Nanobody variants against a bacterial cupin

The target was a bacterial cupin type-2 domain-containing protein.

Target sequence: MTHAEDTRDPARPGPTLYPRTPLRPTPDVMARWITHPAPEGWTEPVLMEWALTGEYWLDEHAHTEYAYVLEGCLHVEVDGVTVVAQAGDTVCVPAGSVGRYYAPEHARMLGVYGPNTDGRPVRLLGFGKLEEEGSR

Starting nanobody, numbered sequentially rather than by an antibody scheme: DVQLQASGGGSVQAGGSLRLSCVASQNIYRFAFMGWYRQVPGSQRERVALILSGGIIYAGSVEGRFTISRDNAKNSIYLQMNNLKPEDSAVYYCRAFRFYSYWGQGTQVTVSS

Backbone model:
């Protein structure tokens, strides 16, 4: 980790380090933004680390999502078709899909999102513990 | 930036009613959800009632007694709390979410036996 010097000049930008930070509820699933979505929209990829533990997340977004599974087992359902991803796998959910992401035990993922040039919010359809899904 | 102002708390006897209000500084249709949480000293905040695109979610302990509603023209959500019990005593917080969570200031609800 020791670097003799970081001589990055703002006029000559170099690589950017995004240090690890703890996951926290977002809204109630554990997550952290690695890079941050702009409310007015974004074209560069936006990155998020997130986890599900006996939980689900159901939404529709204007952007494509890639979920790279860091650990555990992620289930992703779109249009009645479910794929099951293990650590090291990547799942793509195309823009406009209604995706149901769930992990009966646990999954932790790197999410890569976008573009979303208009900054459209997700249409959040549900989230929470799997045993509570459908109790409304 | 988003500001939420919660109000309507107070003291009532068991069986009474209160109506909480939360006014947002922005159009509320921009949020992925809004809702109410509550907290007693020494405990974590717990979900009470949420409005999502997919509908309304209530905690089991309040279902049938509390009703969440939304008025987009007033940028507000409400929580009608009927048949209040001492167990409902808590500080109530409104929450909004888009990419980040925004919390209002708490409003105290105290239900005496």
């Amino acid at each position: 980790m020791t670097h003799a010097e970081d001589t990055r000049d703002p006029a000559r930008p170099g690589p950017t380090l995004y240090p690890r930070t703890p996951l926290r509820p977002t809204p109630d699933v554990m997550a952290r933004w690695i890079t941050h979505p702009a409310p007015e929209g974004w074209t560069e990829p936006v990155l998020m680390e997130w986890a599900l533990t006996g939980e689900y997340w159901l939404d529709e977004h204007a952007h494509t999502e890639y979920a790279y599974v860091l650990e555990g087992c992620l289930h992703v359902e779109v249009d009645g078709v479910t794929v099951v991803a293990q650590a090291g796998d990547t799942v793509c959910v195309p823009a406009g899909s209604v995706g149901r992401y769930y992990a009966p035990e646990h999954a932790r993922m790197l999410g890569v999102y976008g573009p979303n040039t208009d900054g459209r919010p997700v249409r959040l359809l549900g989230f929470g513990k799997l045993e509570e899904e459908g109790s409304r | 930036d988003v500001q939420l102002q919660a109000s309507g708390g107070g003291s009532v006897q068991a069986g009474g009613s209160l109506r909480l209000s939360c006014v947002a500084s922005q159009n509320i249709y921009r949020f992925a959800f809004m809702g109410w949480y509550r907290q007693v000293p020494g405990s974590q905040r717990e979900r009470v009632a949420l409005i999502l695109s997919g509908g309304i979610i209530y905690a089991g302990s309040v279902e049938g007694r509390f009703t969440i509603s939304r008025d987009n023209a007033k940028n507000s959500i409400y929580l009608q709390m009927n048949n209040l019990k001492p167990e409902d005593s808590a500080v109530y917080y409104c929450r909004a979410f888009r990419f980040y969570s925004y919390w209002g200031q708490g409003t105290q609800v105290t239900v005496s036996s």

The structures were all modelled, so every effect on binding described here is a prediction, not a measurement.

1. With A32P, I56D, R95L and S101H, the binder's predicted affinity fell sharply, and the starting design remained the baseline. The variant could not be placed on the target with confidence. In CDR3, R95 had formed a salt bridge with target D28 and a hydrogen bond to the backbone of target P27, neither of which leucine can make. In CDR1, A32 had rested on target L124, while binder I56 and S101 only grazed the surface. No single swap could be blamed.

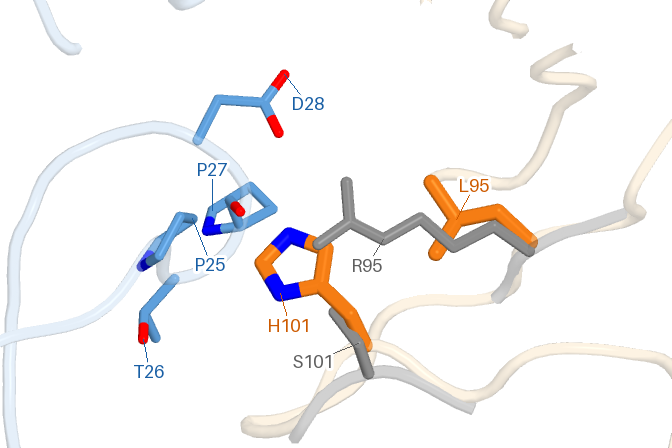
S101H and R95L laid onto the earlier pose near target P25 to D28, with old side chains gray, new ones orange and target residues blue. These views use one predicted model apiece and draw its polar contacts as dashes; the text goes by what most predictions agree on, which may be fewer bonds.

2. For this binder, S53G, G55I, F97W and Y100N together were predicted to hinder binding severely, and were dropped. No reliable pose emerged. Binder S53 had lain against target R123 and paired with the L124 backbone, F97 had covered target T26 and P27, and Y100 had packed on target W33 and hydrogen-bonded to H36. Binder G55 had no steady contact. A floppier CDR2 or the lost ring at 100 may have contributed.

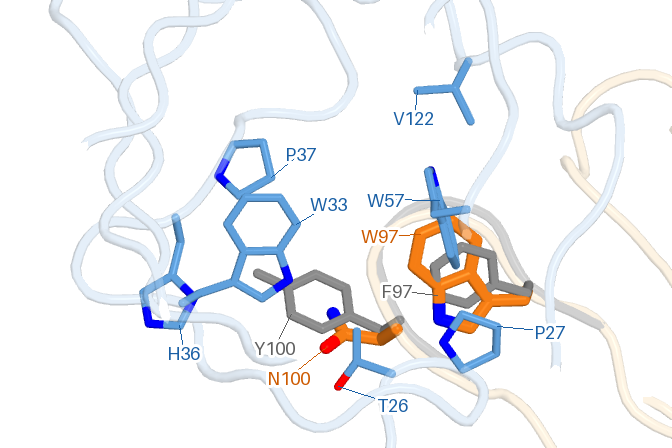
F97W and Y100N laid onto the earlier pose near target T26, P27, W33 and H36.

3. After R98I alone, modelled binding was greatly reduced, so the baseline stood. The CDR3 arginine had donated hydrogen bonds to the backbone of target P39 and G119. Isoleucine is short, branched and unable to donate from its side chain, and the variant had no dependable pose. I inferred that the arginine's reach and polar tip helped anchor the loop.

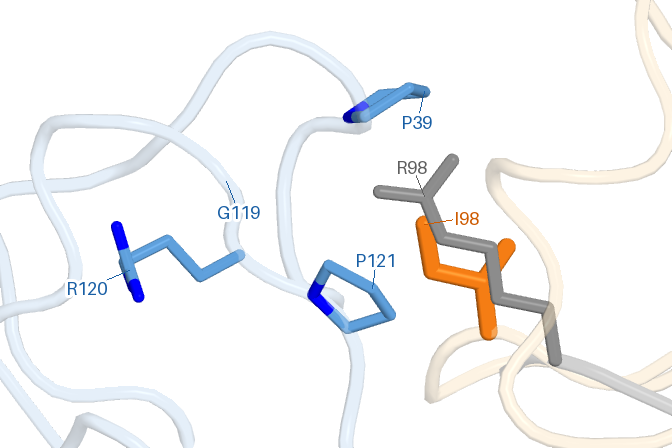
R98I with target P39, G119, R120 and P121.

4. F33L brought a large improvement in predicted affinity and became the baseline. In CDR1, the phenylalanine had packed on target P27, L124 and F127. Leucine kept L124 and F127, and reached P27 as well in later models. Binder S53 also gained a hydrogen bond to the target L124 backbone. The smaller, still hydrophobic side chain may have let the neighboring CDR2 settle better against that strand.

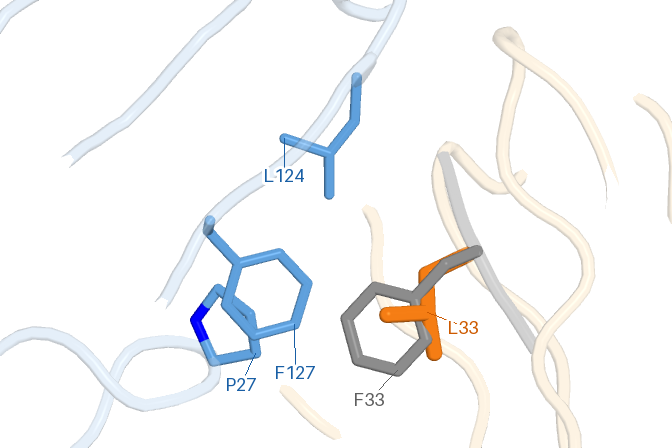
F33L with target P27, L124 and F127.

5. Once L33V, F97L, Y100W and S101K were introduced, the binder was expected to bind far more loosely, and the set was discarded. Its position on the target was uncertain. Valine shortened the side chain that had reached target L124 and F127, leucine removed the ring from target T26, P27 and W57, and tryptophan replaced the hydroxyl-bearing ring beside target H36. Lysine added charge near target P27. Their separate costs could not be read from this variant.

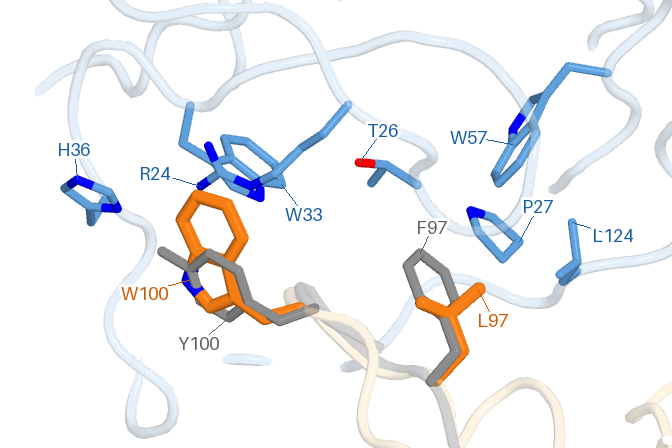
F97L and Y100W laid onto the earlier pose near target T26, P27, W33, H36 and W57.

6. With I57R, predicted affinity rose, and the swap was carried forward. The CDR2 isoleucine had made no steady contact in the baseline, whereas arginine hydrogen-bonded to the backbone of target F127. A long, flexible donor plausibly suited this edge of the interface, where it could reach a carbonyl while staying partly in water.

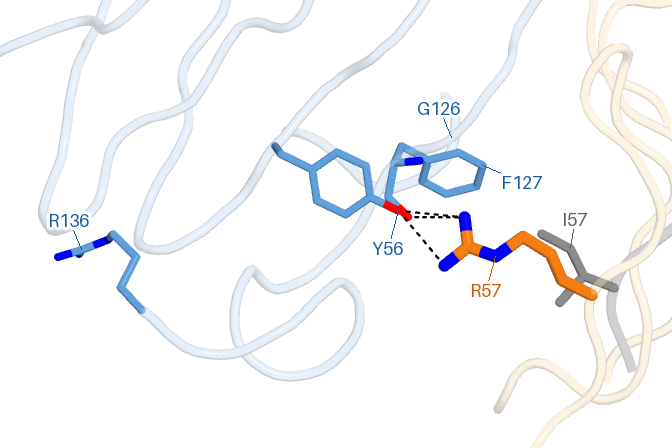
I57R with target Y56, G126, F127 and R136.

7. F97L on its own was predicted to hinder binding and was not kept. Phenylalanine had packed on target T26 and P27, but leucine merely brushed D28. Binder A32, Y37 and F99 picked up packing on target V122, P27 and P39, respectively. However, binder S53 and R95 lost side-chain hydrogen bonds to the target backbone, and F99 stopped packing on target W33. In this background, the ring seemed to help hold its neighbors in position.

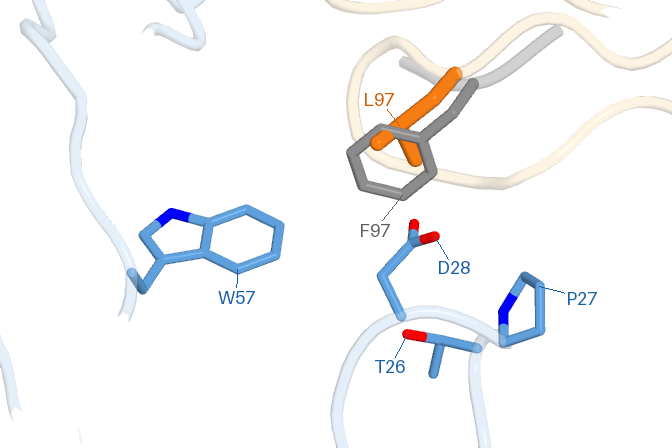
F97L with target T26, P27, D28 and W57.

8. Modelled binding after F99Y was essentially unchanged, and the baseline kept its phenylalanine. Both residues packed on target W33, P37 and W42 and made a main-chain hydrogen bond to W33. This patch of tryptophans and proline apparently suited either ring, and the added hydroxyl found no steady partner.

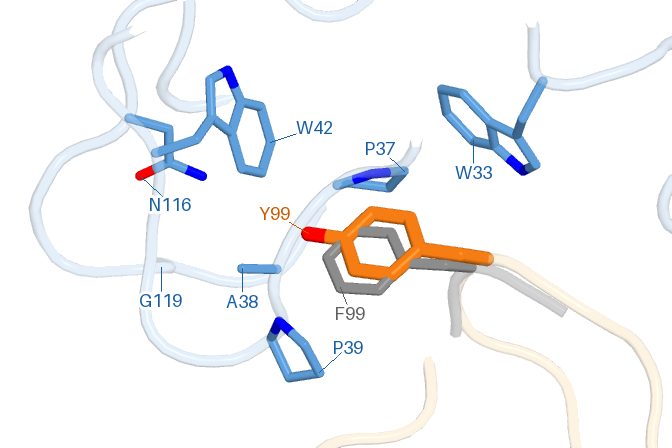
F99Y with target W33, P37, P39 and W42.

9. The combination of S53L, G54H, R98M and Y100P marked a steep decline in predicted affinity and was set aside. The model gave no trustworthy pose. Binder S53 and G54 had paired main chain to main chain with target L124, an arrangement that bulkier residues could crowd. Methionine lacked the donors that R98 had offered target P39 and G119, and proline removed the ring from target W33 and H36. Any of these could have mattered.

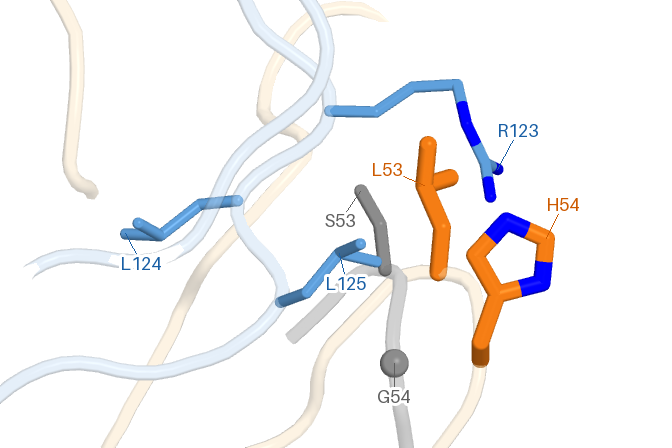
S53L and G54H laid onto the earlier pose near target R123, L124 and L125.

10. Once it carried R30L, A32T, R95V and Y100R, the binder was predicted to bind much more loosely, so the baseline stayed. Binder L30 only skimmed target P121, while T32 packed on P121 and V122. Valine at 95 lost the arginine's hold on target P27 and D28, and arginine at 100 scarcely met target W33 and lost H36. Framework Y37 and W103 picked up target D28 and P27, respectively, but that apparently did not make up for the CDR3 losses.

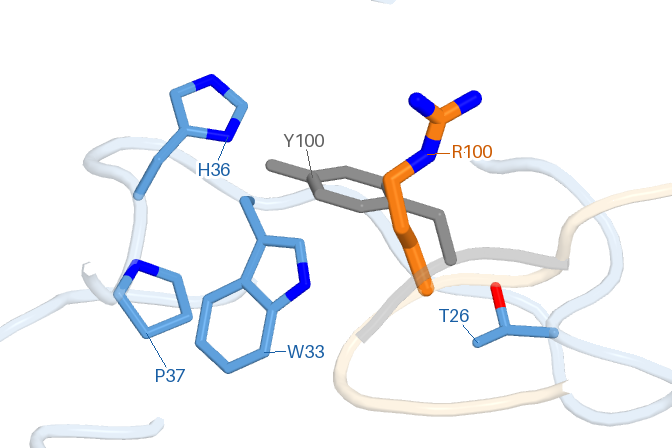
Y100R with target T26, W33, H36 and P37.

11. With L33H, S53D, F99Y and Y100K, predicted affinity dropped steeply, and none was retained. No convincing pose was found. F99Y had been harmless alone, so suspicion fell on the others. Histidine brought polarity to the hydrophobic patch of target P27, L124 and F127. Aspartate, normally charged, could not donate to the target L124 backbone as serine had, and lysine gave up the aromatic packing on target W33.

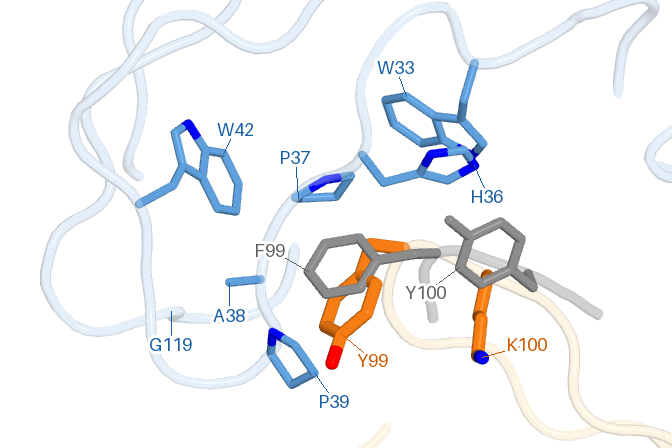
F99Y and Y100K with target W33, H36, P37 and W42.

12. S101K alone was predicted to hinder binding badly and was left out. Serine had only just reached target P27, whereas lysine packed on P25 and P27 and hydrogen-bonded to the P25 backbone. Elsewhere, binder S53 lost its side-chain hydrogen bond to target L124. These contacts did not explain so large a loss, and the added ones were no guarantee of a better design.

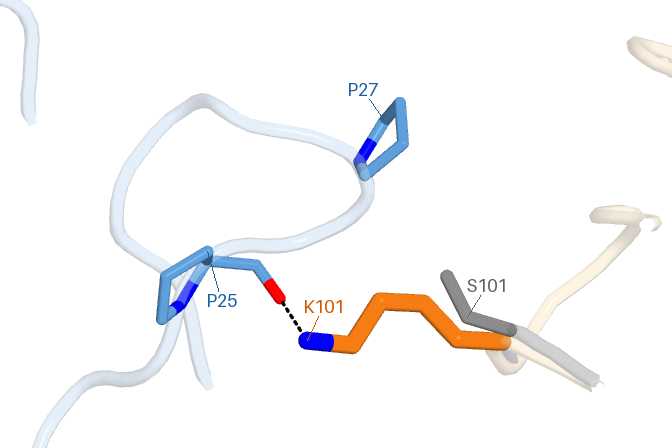
S101K with target P25 and P27.

13. After R30Y, R95Y, F97L and F99Y, modelled binding improved, and this variant became the baseline. Binder Y30 packed on target P121, which arginine had only grazed, and Y29 joined it. Binder Y95 stayed on target P27 but gave up the hydrogen bond there and the salt bridge to D28. Binder L97 made only light contact, and Y99 behaved like the phenylalanine. Binder A32 and L52 gained packing on target L124 and L125, respectively, while S53 and R98 lost side-chain hydrogen bonds to target L124 and G119. Since F97L had hurt alone and F99Y had been neutral, the gain probably came from the tyrosines at 30 and 95, whose flat rings suit proline, or from the combination.

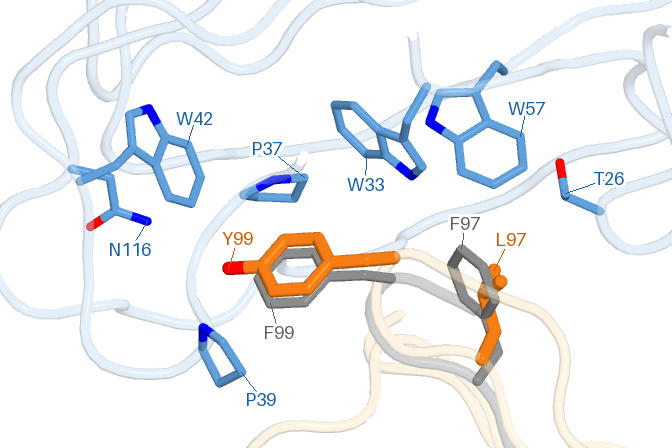
F99Y and F97L with target T26, W33, P37, W42 and W57.

14. Y30R, A32N, Y95R and Y99G gave a large decline in predicted affinity and were not adopted. The pose could not be established. The arginines restored starting residues in place of the rings on target P121 and P27. Asparagine put a polar group against target L124, and glycine removed the side chain from target W33, P37 and W42. That last loss looked costly, though it was not isolated.

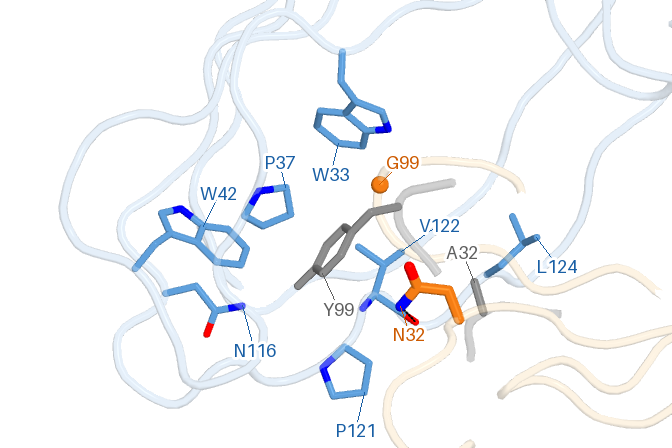
Y99G and A32N with target W33, P37, W42, V122 and L124.

15. With only the reversal Y30R in place, the binder was expected to bind more loosely, so tyrosine stayed. Arginine made just glancing contact with target P39 and P121. Binder Y29 also came off P121 and L33 off target P27, although R98 regained its hydrogen bond to target G119. This isolated a benefit of Y30, most likely from its ring lying against P121.

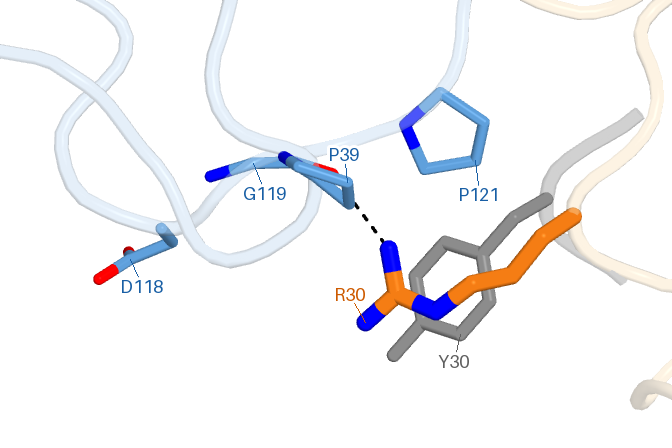
Y30R with target P39, D118, G119 and P121.

16. With R98W, predicted affinity fell, and the baseline kept arginine. Tryptophan still packed on target P39 but lost the hydrogen bond to its backbone. Binder L97 gained packing on target T26, while L33 lost P27. The penalty was milder than for isoleucine, albeit in a different background, which suggested that packing on P39 did part of the job and the hydrogen bond added to it.

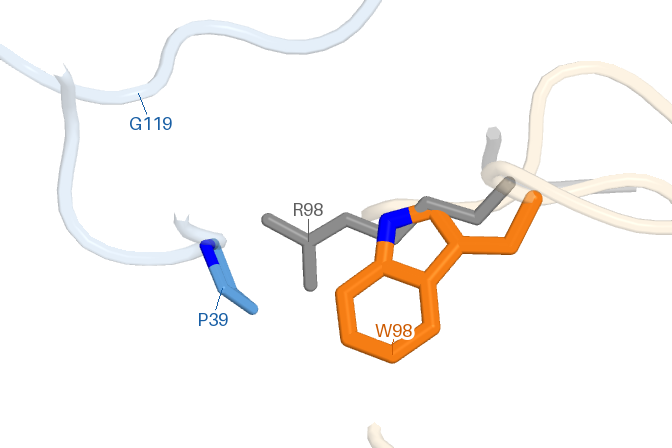
R98W with target P39 and G119.

17. For this binder, L97M was predicted to be about neutral, and leucine was retained. Methionine packed on target T26 and W57, which leucine had only brushed, and binder R98 regained its hydrogen bond to target G119. Binder A32 and L33, however, lost their packing on target L124. The gains and losses may simply have cancelled.

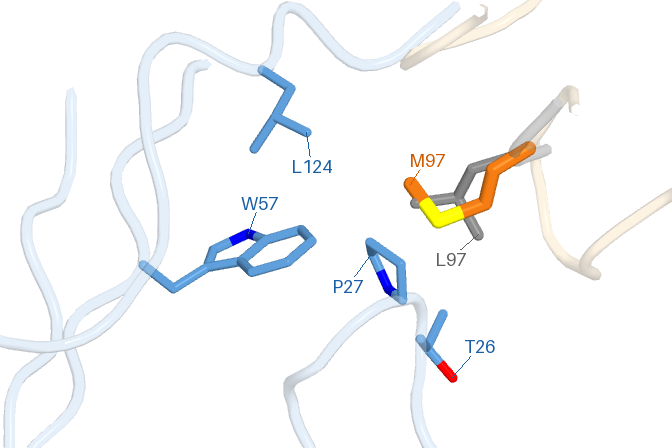
L97M with target T26, P27, W57 and L124.

The best design was variant 13, carrying R30Y, F33L, I57R, R95Y, F97L and F99Y. It had a confidently modelled interface and was predicted to bind far better than the start.

Final sequence: DVQLQASGGGSVQAGGSLRLSCVASQNIYYFALMGWYRQVPGSQRERVALILSGGIRYAGSVEGRFTISRDNAKNSIYLQMNNLKPEDSAVYYCYALRYYSYWGQGTQVTVSS

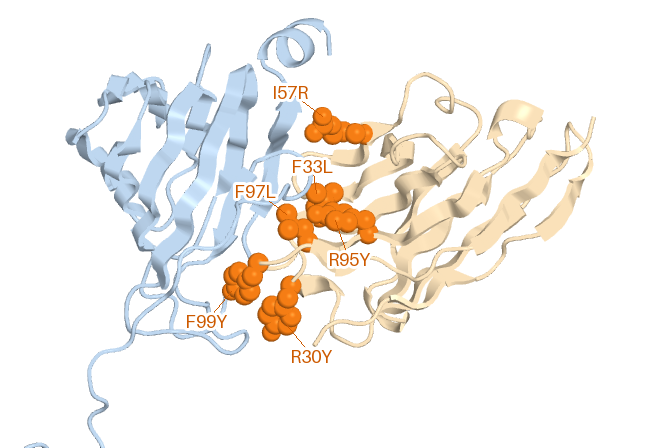
The whole final complex, with the target pale blue, the binder pale orange and side chains that differ from the start as orange spheres.

The predictions favored a largely hydrophobic binder face secured by hydrogen bonds to the target's backbone. On the target strand from R123 to F127, binder A32, L33, L50 and L52 supplied the packing, with leucine clearly preferred to phenylalanine at 33, while the small S53 and G54 paired with the L124 backbone. Arginine beat isoleucine at binder 57, although its hydrogen bond was not a steady feature of the final model.

The target's prolines were well served by aromatic rings: binder Y29 and Y30 on P121, and Y95 on P27, where the salt bridge to target D28 proved dispensable in the final combination. The models also favored arginine at binder 98 for the target P39 backbone, phenylalanine or tyrosine at 99 for target W33, P37 and W42, and tyrosine at 100 for target W33 and H36. Binder 97 depended on context, with leucine worse than phenylalanine alone but accepted, as was methionine, alongside the new tyrosines.

The predictions argued most directly against isoleucine or tryptophan at binder 98, lysine at 101 and a return to arginine at 30. Replacing Y100 or S53, stripping the ring from 99 and putting a small aliphatic residue at 95 also looked unfavorable, but those swaps were only seen in combinations.